The target is a PqqD family protein from Cyanobacteriota: MTSQTLKISPTSMISPAQNQIASELGGEAVILNLESGMYYGLNEVGASVWEFIQKPCTFASILEHLLAEYDVQPDICEHDLNTILSEMQHAHLIEVSDETVE

The starting antibody Fv, numbered sequentially along each chain, is the first parent sequence: VH: EVQLVESGGGLVQPGGSLRLSCAASGYTFSDFVRNWVRQAPGKGLEWVGWISPIIELATYAADFKRRFTFSLDTSKSTAYLQMNSLRAEDTAVYYCAKIGEMYVHPDPPLHVWGQGTLVTVSS VL: DIQMTQSPSSLSASVGDRVTITCSASQDIDYPLNWYQQKPGKAPKVLIYFADELESGVPSRFSGSGSGTDFTLTISSLQPEDFATYYCQQYYQAPQTFGQGTKVEIK

Predicted structure:
Amino acid sequence: MTSQTLKISPTSMISPAQNQIASELGGEAVILNLESGMYYGLNEVGASVWEFIQKPCTFASILEHLLAEYDVQPDICEHDLNTILSEMQHAHLIEVSDETVE
Amino acid sequence: EVQLVESGGGLVQPGGSLRLSCAASGYTFSDFVRNWVRQAPGKGLEWVGWISPIIELATYAADFKRRFTFSLDTSKSTAYLQMNSLRAEDTAVYYCAKIGEMYVHPDPPLHVWGQGTLVTVSS
Amino acid sequence: DIQMTQSPSSLSASVGDRVTITCSASQDIDYPLNWYQQKPGKAPKVLIYFADELESGVPSRFSGSGSGTDFTLTISSLQPEDFATYYCQQYYQAPQTFGQGTKVEIK
């Protein structure tokens, strides 16, 4: 779901939200949100992002990681990363801390 | 092709027990969630609950938590619904389904319903 | 628990008519809402997921819209095979809940 995609600043800090259980198999992941009782599936790219953000990091560092891992144009990768993180934020799977002025 | 097939329905007396099975086949994401949804004759759909094979944690709608138990046999790709202390109002077609979960990133989700299995609770 | 209320409970329409079915949630559920079609003796079939996404293989005359508390399923030009009962379902929060259903009869 991308109809309310928010633009995340390159310096925003990304970290996993609390109250969830995740498990990984075959390069994909499933996350259970314990507050809502709802399951979220992550494909291979989403699972890679999820693993990377288990230690708080910036949007820019995630993008650098993805560009090193995948053969993709930087502007396409940035757009896709913003979409992934916005969907995770909307699903309450991550926290985005923007210490810069919005 | 992913398929879900229910079995184990039948006629049972009030107060009795019955175990339903939901077998999955075909290519599947191993975290394939198993919902149980029931439909009484001539009535609407009612969510019973669900369980994830990979997390092995179940969630039940409140009315079922004390009498119904979900379990899994991952080696057979099969989920079970154990129903105890059955009542006449439990008469319904019981479906298993992969529905109602979210995907992060634009892959289309997989939706699958089984054909249903009829449970009749009657003296 | 989140209550889902469908309107109307039933309707009759002619082939070619535009049909609209509504589903109202008792609280804001954002987008996680599916629409199902069920024909007699058959399992339900997903038509629309996440409020407005068309399921693969479903004819384009079906569309969904809405967010928050008010959702709509639209059939732009009713066909004879669209005789069925339609259900909405929220999956914003467990327990997942269904609307009571809308029976569509073709004149």

All structures and binding outcomes here are predictions from modeled complexes, not measurements.

## Mutant 1

Q: In CDR-H3, VH M102 touches target Y40 and makes backbone hydrogen bonds with Y39 and G41, while VH Y103 touches G41. VL Y92 grazes target S36 and M38. What is the net effect of VH M102L, VH Y103T and VL Y92F?

A: A large predicted loss in binding, with no reliable pose. Branched leucine may fit worse than flexible methionine, but no mutation is tested alone.

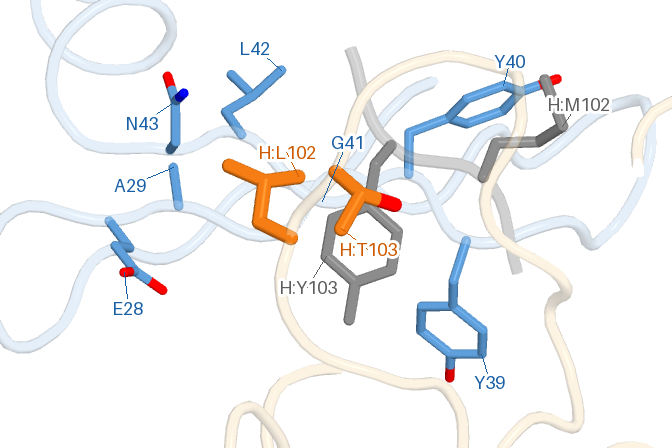
VH M102L and Y103T on the parent pose near target Y39, Y40 and G41, with old side chains gray, new ones orange and target residues blue. Each close-up shows one of several predicted models, with close polar atoms joined by dashes; the text goes by what most predictions agree on, which may be fewer bonds.

## Mutant 2

Q: VH M102 lies against target Y40, and VL Y91 against target M38. Can you tell me if VH M102K with VL Y91S compromises binding?

A: Yes, severely, the prediction says, and placement becomes uncertain. Adding charge and removing a ring probably suit this hydrophobic surface poorly.

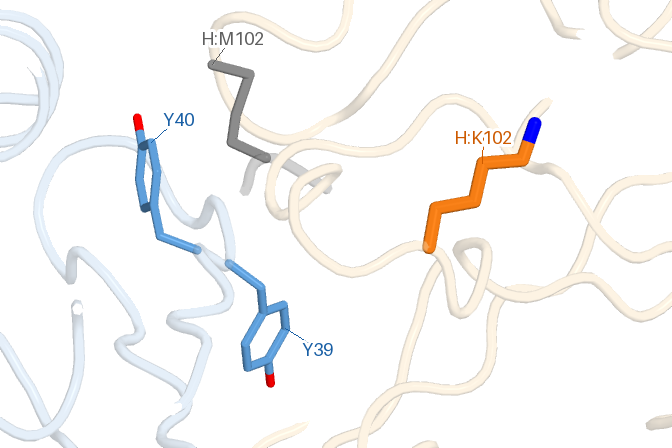
VH M102K on the parent pose beside target Y39 and Y40.

## Mutant 3

Q: In CDR-L3, VL Y91 contacts target M38, and VL Q93 brushes S36 and M38. Does binding survive VL Y91T and Q93N intact?

A: No, predicted binding weakens sharply, without a dependable pose. Both mutants that shrink VL Y91 suffer, hinting that its ring matters.

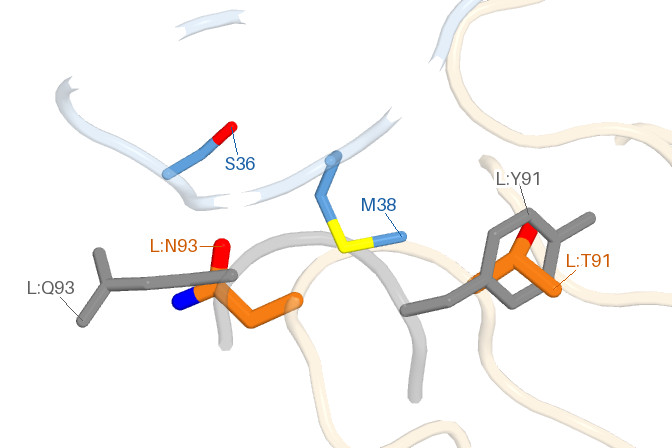
VL Y91T and Q93N near target S36 and M38.

## Mutant 4

Q: In CDR-H2, VH I55 touches target L32 and Y39. VH L57 also touches L32, and its backbone bonds to Y39. Are VH I55A and L57Y likely to make the binder stickier?

A: No, it is predicted to be less sticky, and its pose is unclear. Alanine may leave a gap, or tyrosine may crowd the strand.

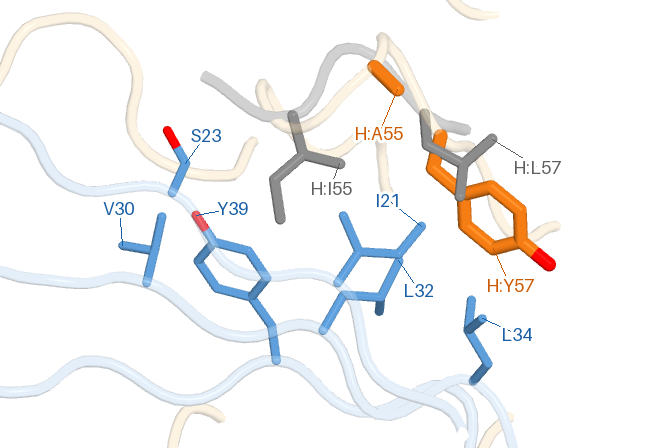
VH I55A and L57Y near target V30, L32 and Y39.

## Mutant 5

Q: VH D31 has no lasting contact, while VH L57 rests on target L32. What is the net effect of VH D31M and L57Q?

A: A large loss in computed binding, with no trustworthy pose. Polar glutamine may be a poor partner for target L32.

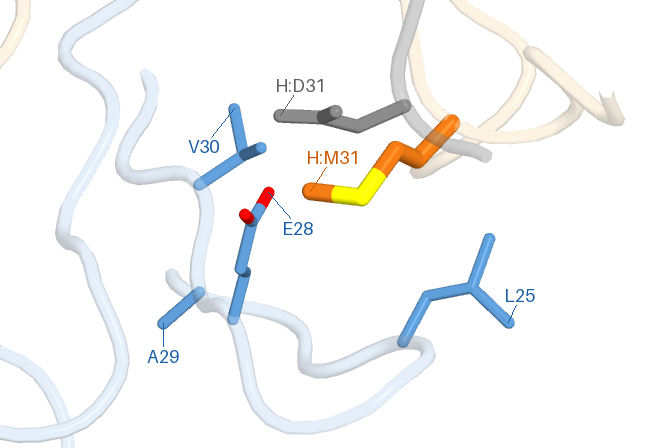
VH D31M near target L25, E28 and V30.

## Mutant 6

Q: VH Y103 touches target G41. VH H105 hydrogen-bonds to target N43, touches I84 and bonds through its backbone to E87. VH P106 has no stable contact. Do VH Y103T, H105F and P106F compromise binding?

A: They don't; they strengthen predicted binding, and this becomes the parent sequence. The pose shifts, trading away some backbone bonds to the target strand. VH T103 hydrogen-bonds to target E87, VH F105 nestles among V45, V49, L66, D80, L81 and I84, and VH F106 reaches V72 and C77. Burying two rings against the largely hydrophobic helical face plausibly helps, though the three mutations share the credit.

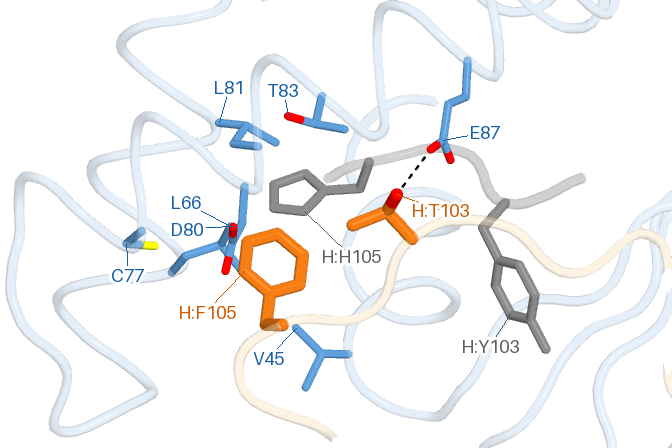
VH H105F and Y103T near target V45, L66, T83 and E87, with the old binder laid onto the new pose.

## Mutant 7

Q: VH F106 sits against target V72 and C77, and VL L54 skims target M1. Does binding survive VH F106Y and VL L54M intact?

A: No, modeled binding falls steeply and no clear pose emerges. The added hydroxyl may be unwelcome in a nonpolar spot.

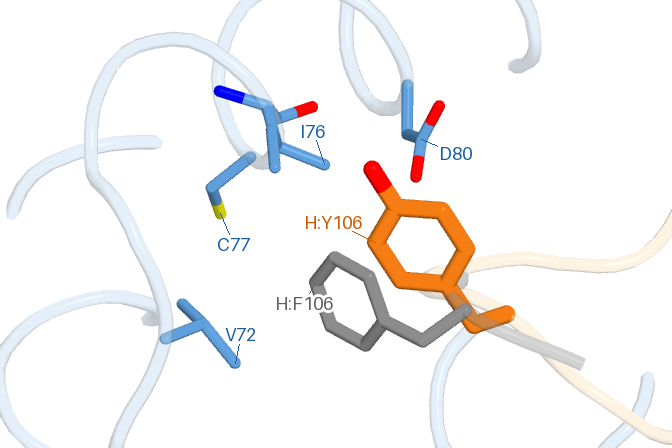
VH F106Y on the parent pose near target V72, I76 and C77.

## Mutant 8

Q: VL D30 hydrogen-bonds to target H90, VL Y31 touches Q4 and H90, and VL Y92 touches H92. Are VL D30E, Y31R and Y92W likely to make the binder stickier?

A: No, it is expected to be far less sticky, with its position unresolved. Three longer or bulkier side chains may overfill the space around these histidines.

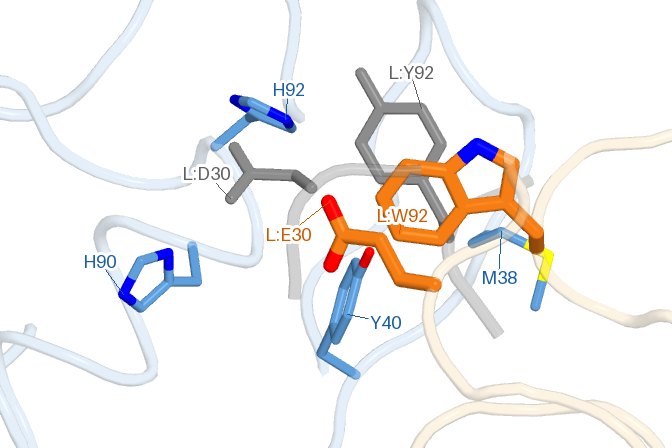
VL Y92W and D30E near target H90 and H92.

## Mutant 9

Q: VH D31 touches target L25 and lies near the like-charged E28. VL Y31 touches target Q4 and H90. What is the net effect of VH D31N and VL Y31D?

A: A net loss in predicted binding. VH N31 hydrogen-bonds to target E28, and VL D31 to H90, but VL D30 loses its H90 bond and VH G100 its G41 bond. Losing the tyrosine ring may outweigh the relief from repulsion.

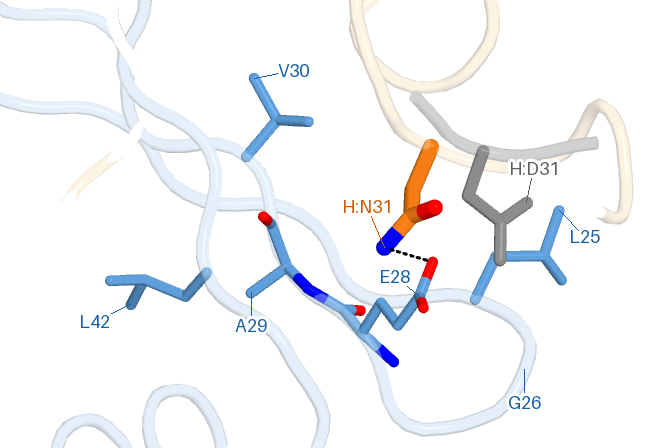
VH D31N near target L25, G26 and E28.

## Mutant 10

Q: VH D107 has no persistent contact, while VL D30 bonds to target H90. Can you tell me if VH D107L with VL D30Q compromises binding?

A: Yes, predicted binding is compromised. The pose shifts and VH L107 reaches target Y40, but VL Q30 only grazes H90. The short aspartate seems better suited to that histidine.

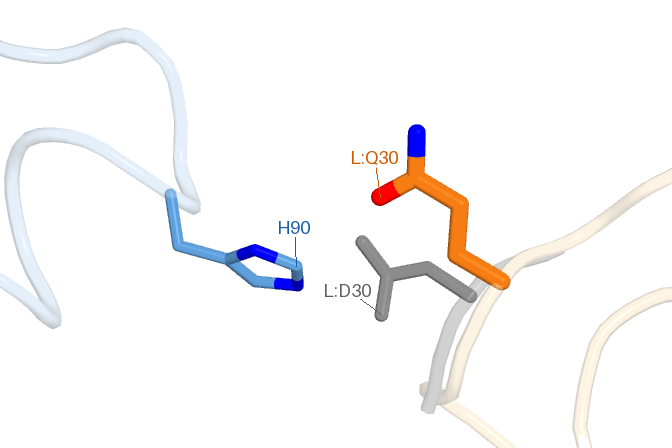
VL D30Q beside target H90, with the old binder laid onto the new pose.

## Mutant 11

Q: VL F50 rests on target E87, VL P32 brushes Y40 and H90, and VL L54 skims M1. Does binding survive VL P32S, F50L and L54I intact?

A: No, it is predicted to weaken. None of the new residues keeps a contact. Leucine may lack the ring's reach, and serine may loosen CDR-L1.

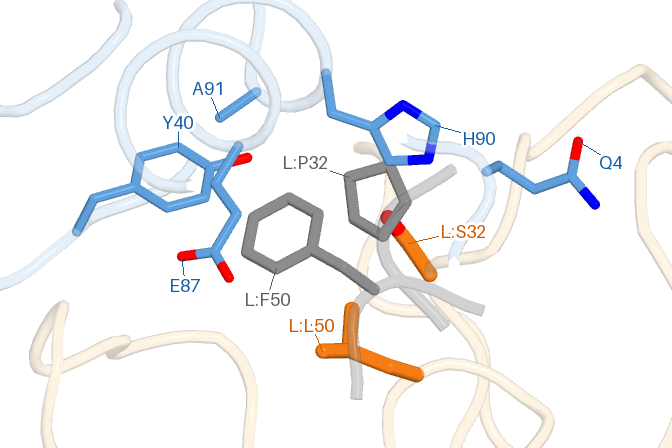
VL F50L and P32S near target Y40, E87 and H90.

## Mutant 12

Q: VH Y27 hydrogen-bonds to target E28, VL D30 to H90, and VL D52 to S3 and Q4. Are VH Y27F, VL D30L and VL D52R likely to make the binder stickier?

A: No, the model makes it less sticky. VL L30 still touches target H90, while the other two disengage. Losing hydrogen bonds at all three sites is a plausible cause.

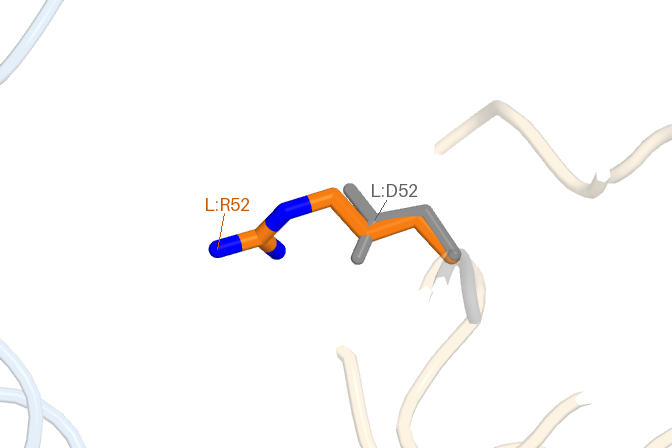
VL D52R, with the old binder laid onto the new pose and no target residue close enough to draw.

## Mutant 13

Q: VH T59 has no regular contact, while VL D52 bonds to target S3 and Q4. What is the net effect of VH T59G and VL D52S?

A: Essentially none on predicted binding, so the parent sequence stays. Neither new residue holds the target, while VH N35 and I99 gain bonds to target Y39. The bonds to the target's N-terminus appear replaceable.

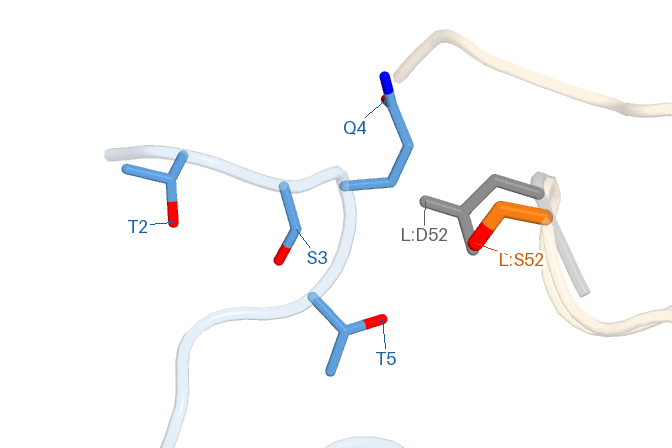
VL D52S near target S3 and Q4.

## Mutant 14

Q: VH S52 touches target Y39, and VL E53 lies against the like-charged target E87. Do VH S52R and VL E53N compromise binding?

A: Yes, predicted binding drops heavily, with no credible pose. Removing repulsion should help, so arginine crowding target Y39 is the likelier cause.

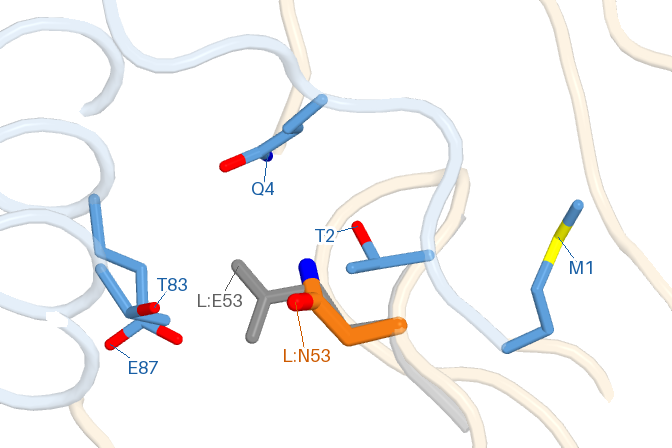
VL E53N on the parent pose near target Q4, T83 and E87.

## Mutant 15

Q: VH I55 touches target Y39. VL A94 touches target G37 and shares a backbone bond with S36. Does binding survive VH I55L and VL A94S intact?

A: Yes, and it is predicted to improve, making this the parent sequence. VH L55 meets target A22 and V30, while VL S94 keeps alanine's contacts. VH N35 and I99 gain bonds to target Y39, and VH W50 reaches L32. Leucine's shape may seat CDR-H2 better, though serine could contribute.

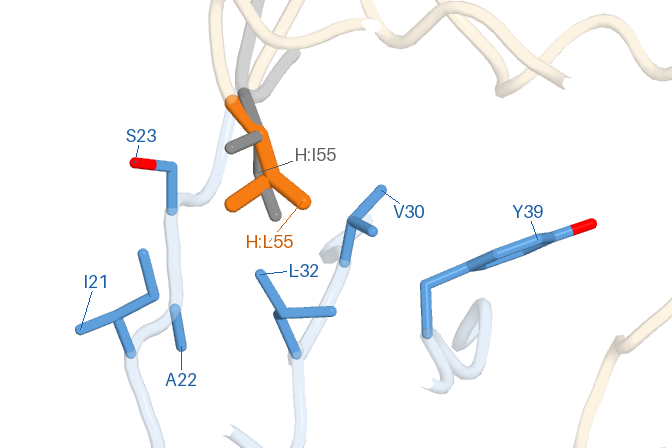
VH I55L near target A22, V30 and Y39.

## Mutant 16

Q: VH F29 covers target L25, G26 and E28, and framework residue VL Y49 grazes target E87. Are VH F29V and VL Y49E likely to make the binder stickier?

A: No, predicted stickiness declines. VH V29 only brushes target L25, and VL E49 makes no lasting contact. Valine is probably too small, and glutamate may repel target E87.

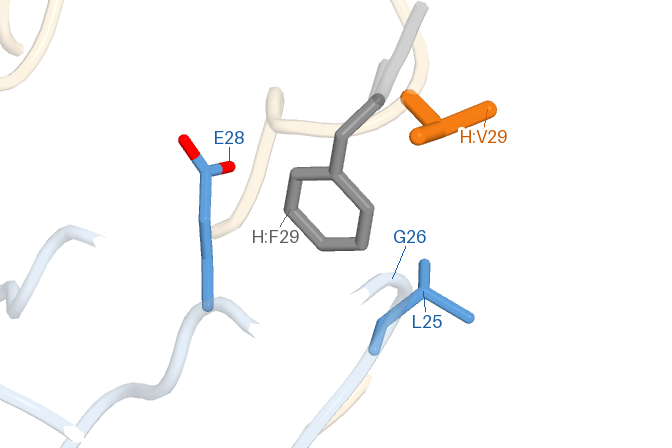
VH F29V near target L25, G26 and E28.

## Mutant 17

Q: VH D31 touches target L25, and VH G100 shares a backbone bond with target G41. What is the net effect of VH D31N and G100Y?

A: A net gain in predicted binding, and both mutations enter the parent sequence. VH N31 stays on target L25. VH Y100 keeps the backbone bond and adds packing against target M38 and Y39. The ring probably fills vacant space, although the neutral asparagine may also help.

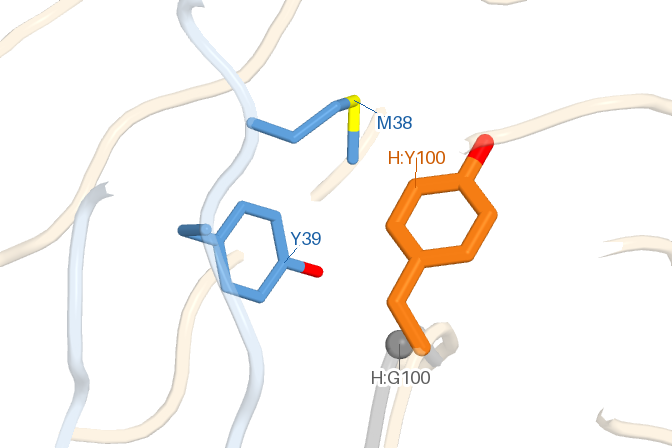
VH G100Y beside target M38 and Y39.

## Mutant 18

Q: VH L55 touches target V30, while VH Y100 touches M38 and Y39 and bonds to G41. Can you tell me if VH L55M with Y100W compromises binding?

A: Yes, greatly, by prediction. VH M55 spreads over target I21, S23, V30 and L32, but VH W100 keeps only M38. The G41 bond disappears, as does the one between VH I99 and target Y39. Tryptophan's bulk may push the loop off the strand.

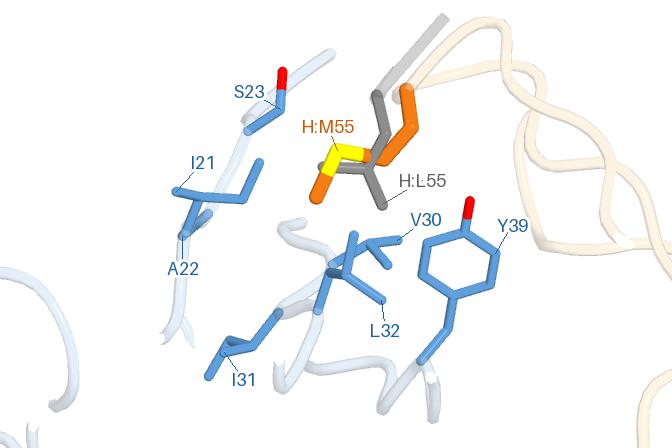
VH L55M near target I21, S23, V30 and L32.

## What the predictions favor

Mutant 17 is the best design, with a confidently modeled interface and far better predicted binding than the start. It carries VH D31N, I55L, G100Y, Y103T, H105F and P106F, plus VL A94S.

Its sequence is: VH: EVQLVESGGGLVQPGGSLRLSCAASGYTFSNFVRNWVRQAPGKGLEWVGWISPILELATYAADFKRRFTFSLDTSKSTAYLQMNSLRAEDTAVYYCAKIYEMTVFFDPPLHVWGQGTLVTVSS VL: DIQMTQSPSSLSASVGDRVTITCSASQDIDYPLNWYQQKPGKAPKVLIYFADELESGVPSRFSGSGSGTDFTLTISSLQPEDFATYYCQQYYQSPQTFGQGTKVEIK

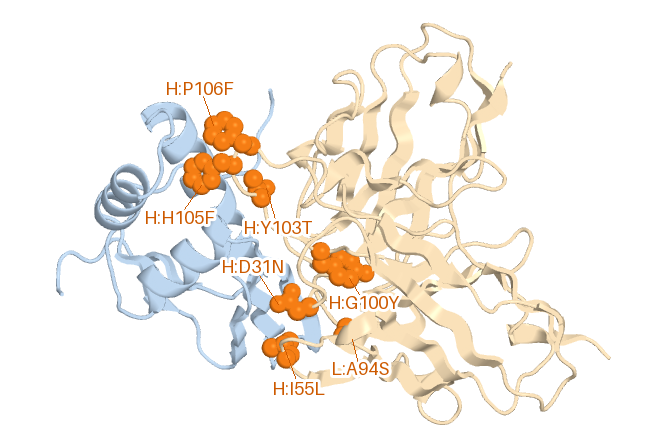
The final complex, with the target pale blue, the binder pale orange and changed side chains as orange spheres.

Along target M38 to G41, the predictions favor backbone hydrogen bonds from VH 100 and 102, with tyrosine at VH 100 and VL 91 and methionine at VH 102. On the helical face, they favor phenylalanines at VH 105 and 106 against target V45, L66, V72 and C77, and threonine at VH 103 to bond with E87. Target V30 suits aliphatic residues such as VH L55, while target H90 suits aspartate at VL 30 beside tyrosine at VL 31.

Because mutations come in groups, the warnings are tentative. The predictions discourage shrinking the rings at VH 29 and VL 31, 50 and 91, adding polarity at VH 57, 102 or 106, and forcing in arginine at VH 52 or tryptophan at VH 100.